# Side-chain swaps in a nanobody against a DUF4251 domain-containing protein

The target was a DUF4251 domain-containing protein.

Target sequence: MKRFVFFISMIFVLFSCASSKNVTQAEIDNLNALIESKTFEIEAEWAEPMVTNAMAQIANAGLLPIGSNAGNINLVGNSNFFKMKKDTVAAYLPYFGERQAGGSYGGTDIGIEFEGVPKDLVVSEDKENSYKISFKIKDKNTTTENYNVIVRVYPSLSSTIYVNSTQKNSIRYRGKVLKTSEEK

Starting nanobody, numbered sequentially rather than by an antibody scheme: QVQLVESGGSLVQPGGSLRLSCAASGRDLSWFIIGWFRQAPGKEREFVAAIFWISGPTNYADSAKGRFTLSRDNTKNTVYLQMNSLKPDDTAVYYCAAVNLGGLRSDGLEYQYWGQGTQVTVSS

The predicted pose of the binder on its target:
């Protein structure tokens, strides 16, 4: 007969494996390799726009997605991306808020969209074994709109994307690097 | 550019029901609020109801609560306003309107796109 003590020991080992609290060396090494490859994709899960009167009115009317408020918008059900692929970057990120330059609305593309070779690309290590990626790029559809972009990626693959624009209020996104198809 | 076309307005008796449609075309509606407004003769346009397209939350004016229901059809890019228990005071031209959350004005919520309207008449 198998001993009850053996089964308790097996269960305890399984629980111990599930409670890791710290960033592992494997996670750090995987992030380093990911950054060195310059090939990855981020999906944003939250947008953090500037809070405005219009956004507050929408929030107060109960019209935002479940779990959202005027400064923290849940992006569930919307396809979005930031991609790095060798020498190019591409993104489509929904924008929420006011347009600053030009003064007009309607008829124009309102999202944050770019595709091309970034200018002034800097990749540097940051706190907590994270990486900071900063660059400049023009909007895909509106050649007079320029973005300053800062991407941070952590060993957990959690990430943030900060976008500052000549024609939009600044906005931040929180999301994660997508796993490769071979891993998931 | 978003184009909005209302339909379904007609003459109905008090206590009757009517369904209005707002068909949208021109672009993806994911981050749009679609609203219904109405304007009776000699009155200002007033809010009736609104829906946030991608997730479906709704908001109703007090005059519409309990009687009117918004819904949407993703495959047709269409919003429906089901109006029940209609009253003579509901007689108006009903307008569909839309606003993108990325194109807001600084001073408050204003809808950017408007349909031409559909007449609803509730005869006494």
């Amino acid at each position: 007969m198998k001993r009850f003590v053996f089964f308790i020991s097996m269960i305890f080992v399984l629980f111990s494996c599930a409670s890791s609290k710290n960033v592992t060396q494997a996670e750090i090494d995987n992030l380093n390799a990911l950054i060195e490859s310059k090939t990855f994709e981020i999906e944003a899960e939250w947008a953090e726009p500037m809070v405005t009167n219009a956004m507050a009115q929408i929030a107060n009317a109960g019209l935002l997605p479940i779990g959202s408020n005027a400064g923290n918008i849940n992006l569930v059900g919307n396809s979005n991306f930031f991609k790095m692929k060798k020498d190019t970057v591409a993104a489509y990120l929904p924008y929420f808020g006011e347009r600053q330059a030009g003064g007009s609305y309607g008829g124009t593309d309102i999202g944050i969209e770019f595709e091309g070779v970034p200018k002034d690309l800097v990749v540097s290590e940051d706190k907590e074994n994270s990486y900071k990626i900063s660059f400049k790029i023009k909007d895909k559809n509106t050649t007079t709109e320029n973005y300053n972009v800062i991407v941070r990626v952590y060993p957990s693959l959690s990430s943030t994307i900060y976008v500052n624009s000549t024609q939009k209020n600044s906005i931040r996104y929180r999301g994660k690097v997508l796993k490769t198809s071979e891993e998931k | 550019q978003v184009q909005l076309v209302e339909s379904g307005g007609s003459l109905v008796q008090p206590g009757g029901s009517l369904r209005l449609s707002c068909a949208a075309s021109g672009r993806d509606l994911s981050w749009f609020i679609i609203g219904w407004f109405r304007q009776a003769p000699g009155k200002e346009r007033e809010f009736v109801a609104a829906i946030f397209w991608i997730s479906g939350p709704t908001n109703y004016a007090d005059s519409a609560k309990g009687r009117f229901t918004l819904s949407r059809d993703n495959t047709k890019n269409t919003v429906y306003l089901q109006m029940n228990s209609l009253k003579p005071d509901d007689t108006a031209v009903y307008y569909c309107a839309a606003v993108n959350l990325g194109g807001l004005r600084s001073d408050g919520l204003e809808y950017q796109y408007w349909g031409q309207g559909t007449q609803v008449t509730v005869s006494s």

All structures and effects on binding were computed, not measured.

## 1. T58M, L104M and R105M

The variant carrying T58M, L104M and R105M was predicted to bind far worse than the starting nanobody, which remained the template. In the binder's CDR3 loop, L104 had nestled against target A54, M55, I58 and G97, forming a backbone hydrogen bond with G97. Methionine lost M55 and that bond, and binder L101 lost its own backbone bond to G97. Binder M105 gave up the arginine's contact with target Y105, while position 58 stayed peripheral. The broken backbone pairing was a plausible cause, although no single swap could be blamed.

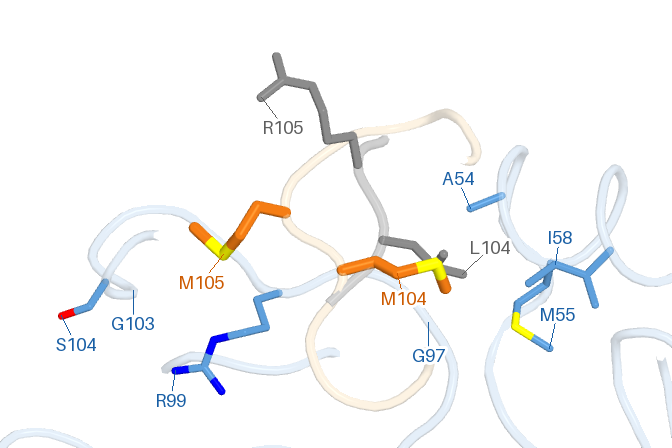
Binder swaps L104M and R105M, with old side chains in gray and new ones in orange, near target A54, M55, I58, G97 and R99 in blue. The close-ups each come from a single predicted structure, whose polar contacts are dashed; the text counts only contacts that most of the models share.

## 2. N59I

N59I, in CDR2, was predicted to destabilize the complex and was dropped. The asparagine had rested against target A61 and L63. Isoleucine kept only L63, and binder A50 lost contact with that leucine. Even beside a hydrophobic patch, a greasier side chain need not help, and here the branched shape may have fitted less well.

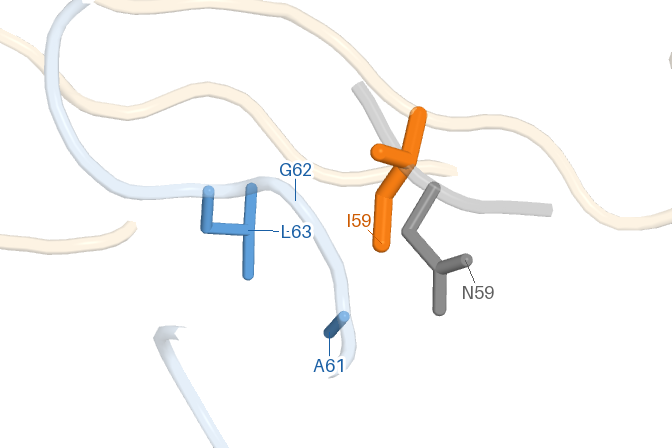
Binder swap N59I beside target A61, G62 and L63.

## 3. N100D, S106G and Q112E

Together, N100D, S106G and Q112E left predicted binding about the same, so the template stood. In CDR3, D100 still lay against target I110, and position 106 remained marginal near target E98. Binder E112 lost the glutamine's contact with target Y105 and found no steady partner, while binder Q1 picked up target G106. These changes may have been minor, or may have cancelled.

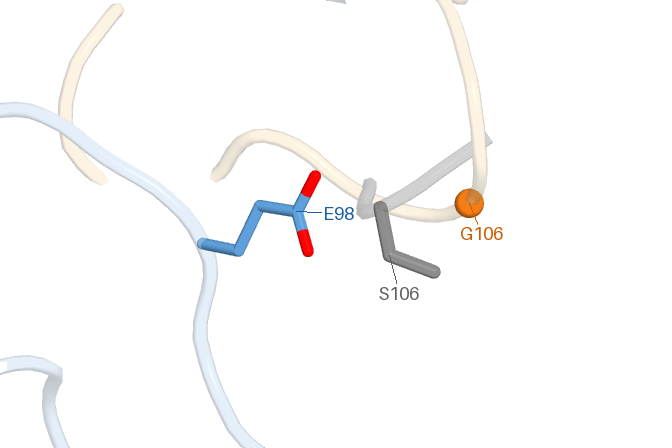
Binder swap S106G near target E98.

## 4. T58I

T58I was predicted neither to stabilize nor to destabilize the complex, and was not kept. This CDR2 threonine had only grazed target A61 and L63, and isoleucine merely brushed L63. The added hydrophobic surface probably had little to bury itself against.

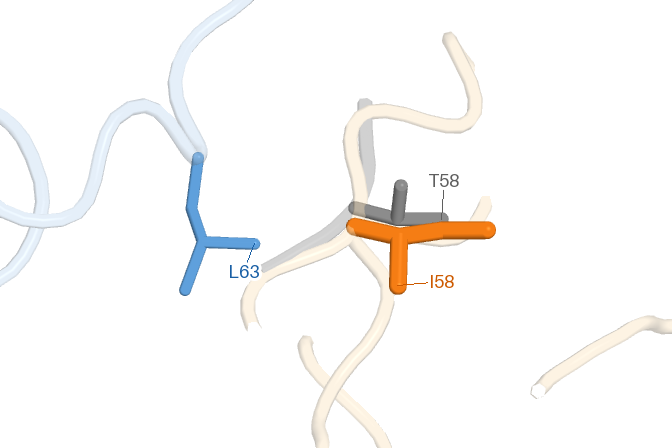
Binder swap T58I near target L63.

## 5. L109H

With L109H, the nanobody was predicted to bind worse, and the leucine stayed. It had leaned from CDR3 onto Q57 and I58 of a target helix, with its backbone hydrogen-bonded to Q57. Histidine still touched and bonded to Q57 but lost I58. Contacts of binder S55 with target P65 and binder Q112 with target Y105 also disappeared. A polar ring seemed a poor substitute for leucine against the target's isoleucine.

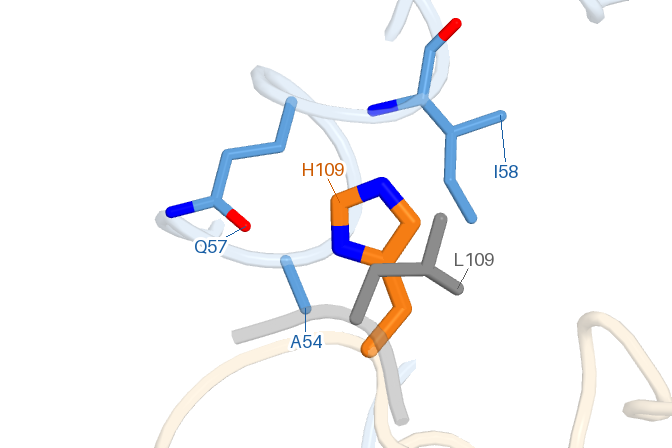
Binder swap L109H with target A54, Q57 and I58.

## 6. G108T

G108T made no appreciable difference to predicted binding and was left behind. Like glycine, threonine only skimmed target A54 and Q57, but the surrounding CDR3 contacts shifted. Binder L104 traded target A54 and I58 for E98 and a backbone bond to R99, and binder D107 gained a backbone bond to target A54. Gains and losses apparently balanced.

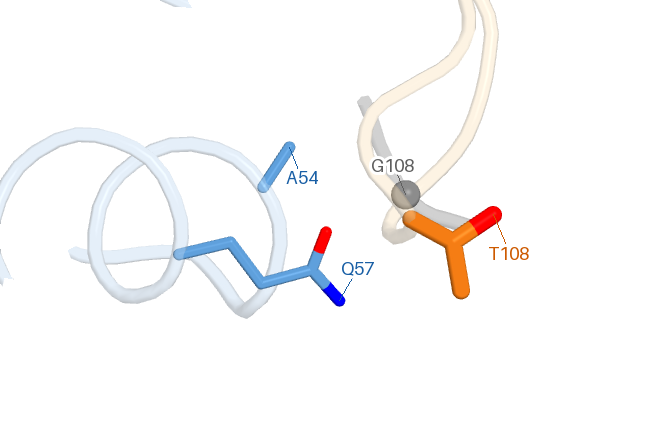
Binder swap G108T near target A54 and Q57.

## 7. Q112D

Q112D was predicted to stabilize the complex, and this variant became the template. The CDR3 glutamine had lain against target Y105, whereas aspartate formed a salt bridge with target R99. Binder L104 also gained a backbone bond to R99, although the positive charge of binder R105 now sat close to that arginine. Charge pairing was the likely benefit. Glutamate had made no such bridge in variant 3, so side-chain length may have mattered, though the accompanying swaps blurred that comparison.

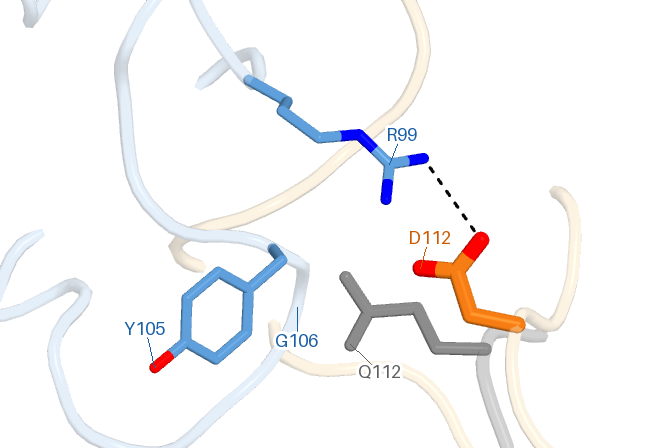
Binder swap Q112D with target R99, Y105 and G106.

## 8. D28N

Predicted binding was essentially unchanged by D28N, which was not adopted. Neither residue at this CDR1 position held a lasting contact with the target, so removing the charge presumably disturbed little.

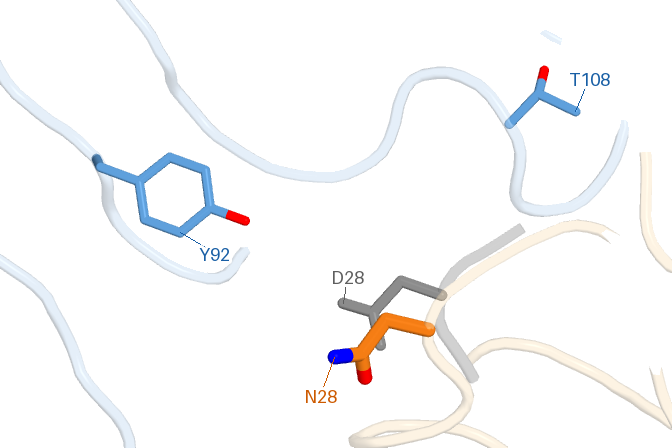
Binder swap D28N with target Y92 and T108.

## 9. G103Y

The G103Y variant was predicted to bind better and took over as the template, with Q112D retained. The CDR3 glycine had made only glancing contact with target G97, R99 and I110. Tyrosine settled against target R99 and G107 and hydrogen-bonded to R99 and D109, while the backbone of binder G102 gained a bond to R99.

The previous arrangement around target R99 dissolved: the binder lost the D112 salt bridge and the L104 backbone bond, but also the close approach of R105. A broad ring with a polar tip appeared to suit this target loop, offering both surface contact and hydrogen bonding.

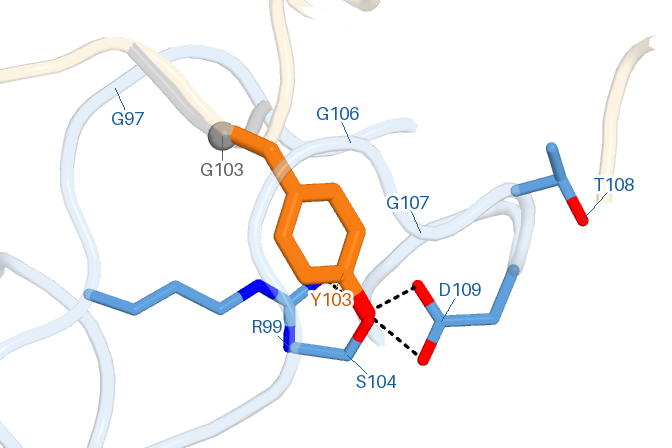
Binder swap G103Y among target G97, R99, G107, T108 and D109.

## 10. G108L

G108L was predicted to destabilize the complex greatly, so glycine was retained. Leucine itself hardly engaged target A54 and Q57. As with threonine, binder L104 moved from target A54 toward E98 and R99, and binder D107 bonded to the A54 backbone. This time, binder G102 and Y103 also lost their hydrogen bonds to target R99. The harm may have come indirectly through the loop, although the contacts did not fully explain its size.

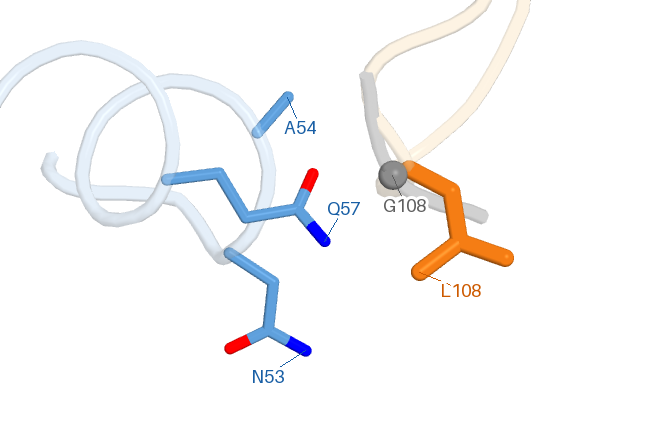
Binder swap G108L near target N53, A54 and Q57.

## 11. N59Y, G102E and G108F

Combining N59Y, G102E and G108F gave a variant predicted to bind worse, and it was set aside. In the template, binder N59 hydrogen-bonded to the backbone of target A61. Tyrosine kept contact with A61 and L63 but lacked that bond. Binder E102 added contacts with target P94 and I110, possibly at the cost of placing a charge on a nonpolar surface, while F108 stayed marginal.

Elsewhere, binder W31 gained target I73, but binder R27, F52 and S55 lost target T108, L63 and P65, respectively. The effects of the individual swaps could not be separated.

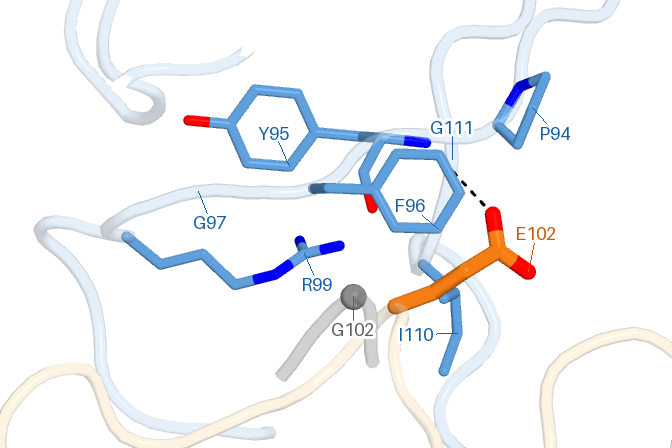
Binder swap G102E with target P94, F96, R99 and I110.

## 12. F52P, I54T and L109A

The swaps F52P, I54T and L109A were predicted to make binding far worse, and none was kept. In CDR2, F52 had covered target L63 and P65, and I54 had met target N78. Their replacements scarcely reached the target. Binder A109 kept its backbone bond to target Q57 but no longer lay against that residue.

Binder R27, S55 and P57 also lost contacts, against gains by D28 and L104. Trimming several hydrophobic side chains probably left the surfaces poorly matched, and proline may also have distorted CDR2.

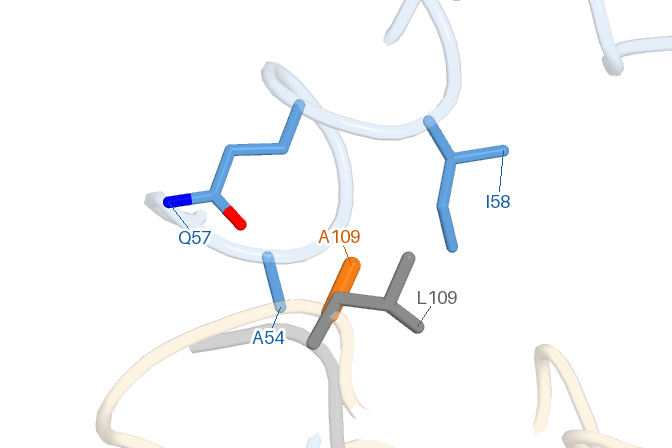
Binder swap L109A with target A54, Q57 and I58.

## 13. T58V, L101V and S106A

As a set, T58V, L101V and S106A were predicted to destabilize the complex, leaving the template unchanged. Binder L101 had spanned target I58 and F96. The shorter valine kept F96 and the backbone bond to target G97 but fell short of I58. Binder positions 58 and 106 made little or no contact either way.

In CDR2, S55 gained a bond to the target L63 backbone, but A50 and P57 lost L63, and N59 lost its bond to target A61. Either the shorter reach or these CDR2 changes could have contributed.

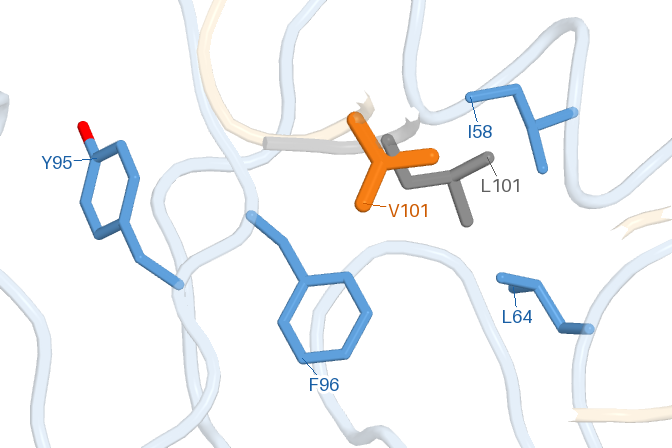
Binder swap L101V with target I58, L64, Y95 and F96.

## 14. I54S, S55P and G108S

With I54S, S55P and G108S, the nanobody was predicted to bind much worse, and the variant was discarded. Binder S54 exchanged isoleucine's packing against target N78 for a hydrogen bond. Binder P55 lost target P65 and only brushed I66, and binder S108 had no steady partner. Binder Y103 also lost its bond to target R99, while R27 and A50 lost contacts of their own. The new polar bond apparently could not offset these scattered losses.

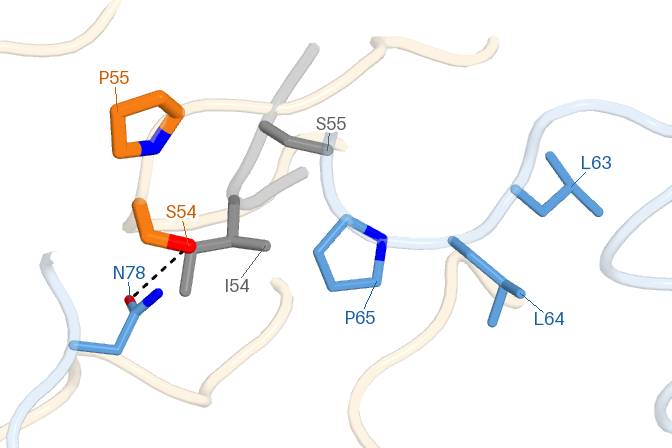
Binder swaps S55P and I54S with target L63, L64, P65 and N78.

## 15. I54F, P57Q and S106P

Together, I54F, P57Q and S106P were predicted to stabilize the complex, and all three entered the template. Where binder I54 had reached only target N78, phenylalanine spread across P65, L75, G77 and N78. Binder Q57 preserved the proline's contact with target L63, and binder P106 closed onto target E98, which serine had only grazed.

Binder S55 gained a bond to the target L63 backbone, while binder W31 and A50 lost target L75 and L63, respectively. The ring's wider coverage offered a likely explanation, but proline might also have stiffened CDR3, and no swap was tested alone.

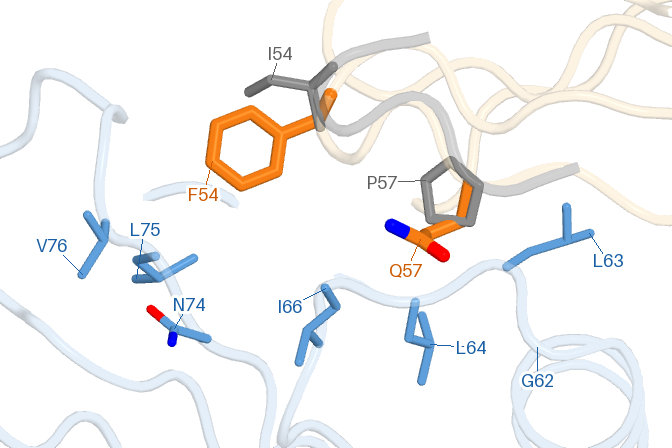
Binder swaps I54F and P57Q near target L63, L64, I66 and L75.

## 16. F32T, F52M and G108F

The variant with F32T, F52M and G108F was predicted to bind about as well as the template and did not replace it. Binder M52 kept target L63 and P65 but lost L64, and positions 32 and 108 made little or no contact. Binder F54 lost target L75, and binder G102 and Y103 lost their bonds to target R99. CDR1 may have compensated: R27 formed a salt bridge with target E113, D28 bonded to target Y92, and W31 reached target P65.

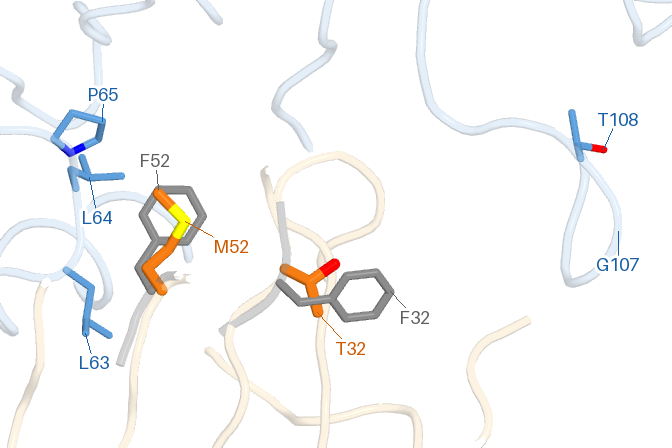
Binder swaps F52M and F32T with target L63, L64, P65, G107 and T108.

## The final design and what the target wants

The best design was variant 15, carrying I54F, P57Q, G103Y, S106P and Q112D. It was predicted to bind far better than the starting nanobody, with a confidently modelled interface.

Final sequence: QVQLVESGGSLVQPGGSLRLSCAASGRDLSWFIIGWFRQAPGKEREFVAAIFWFSGQTNYADSAKGRFTLSRDNTKNTVYLQMNSLKPDDTAVYYCAAVNLGYLRPDGLEYDYWGQGTQVTVSS

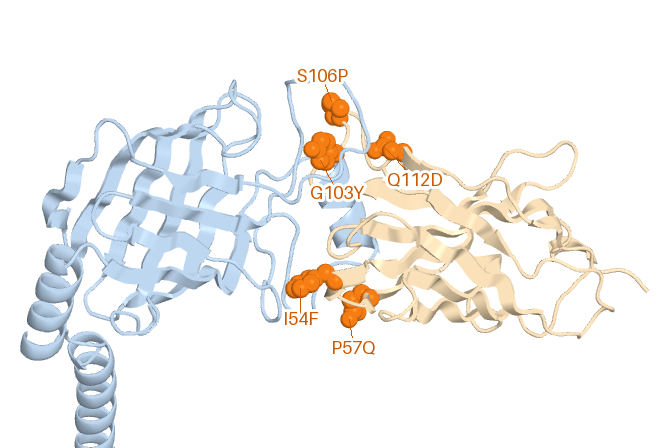
The whole final complex, with the target in pale blue, the binder in pale orange and side chains that differ from the start as orange spheres.

In CDR3, the predictions favored leucines at 101, 104 and 109 around target I58, with the loop's backbone paired to target G97. Near target R99 they favored tyrosine at binder position 103 and aspartate at 112, each supported by a single swap, although the aspartate's salt bridge did not survive the tyrosine's arrival.

In CDR2, they favored a large hydrophobic residue at 52 over target L63 and P65, and asparagine at 59 beside target A61. Phenylalanine at binder position 54 was favored as part of a set with Q57 and P106. In CDR1, W31 against target P94 and F96, and I33 against target I58 and L63, added nonpolar contact but were never varied.

The predictions disfavored variants that shortened the hydrophobic contact residues, broke the pairing with target G97, or put histidine at binder position 109. Prolines at 52 and 55 appeared only in strongly disfavored combinations. Swaps at the binder's fringe positions 28 and 58 offered no predicted gain, and glycine remained the safest choice at 108, where replacements were sometimes tolerated but never part of an improvement.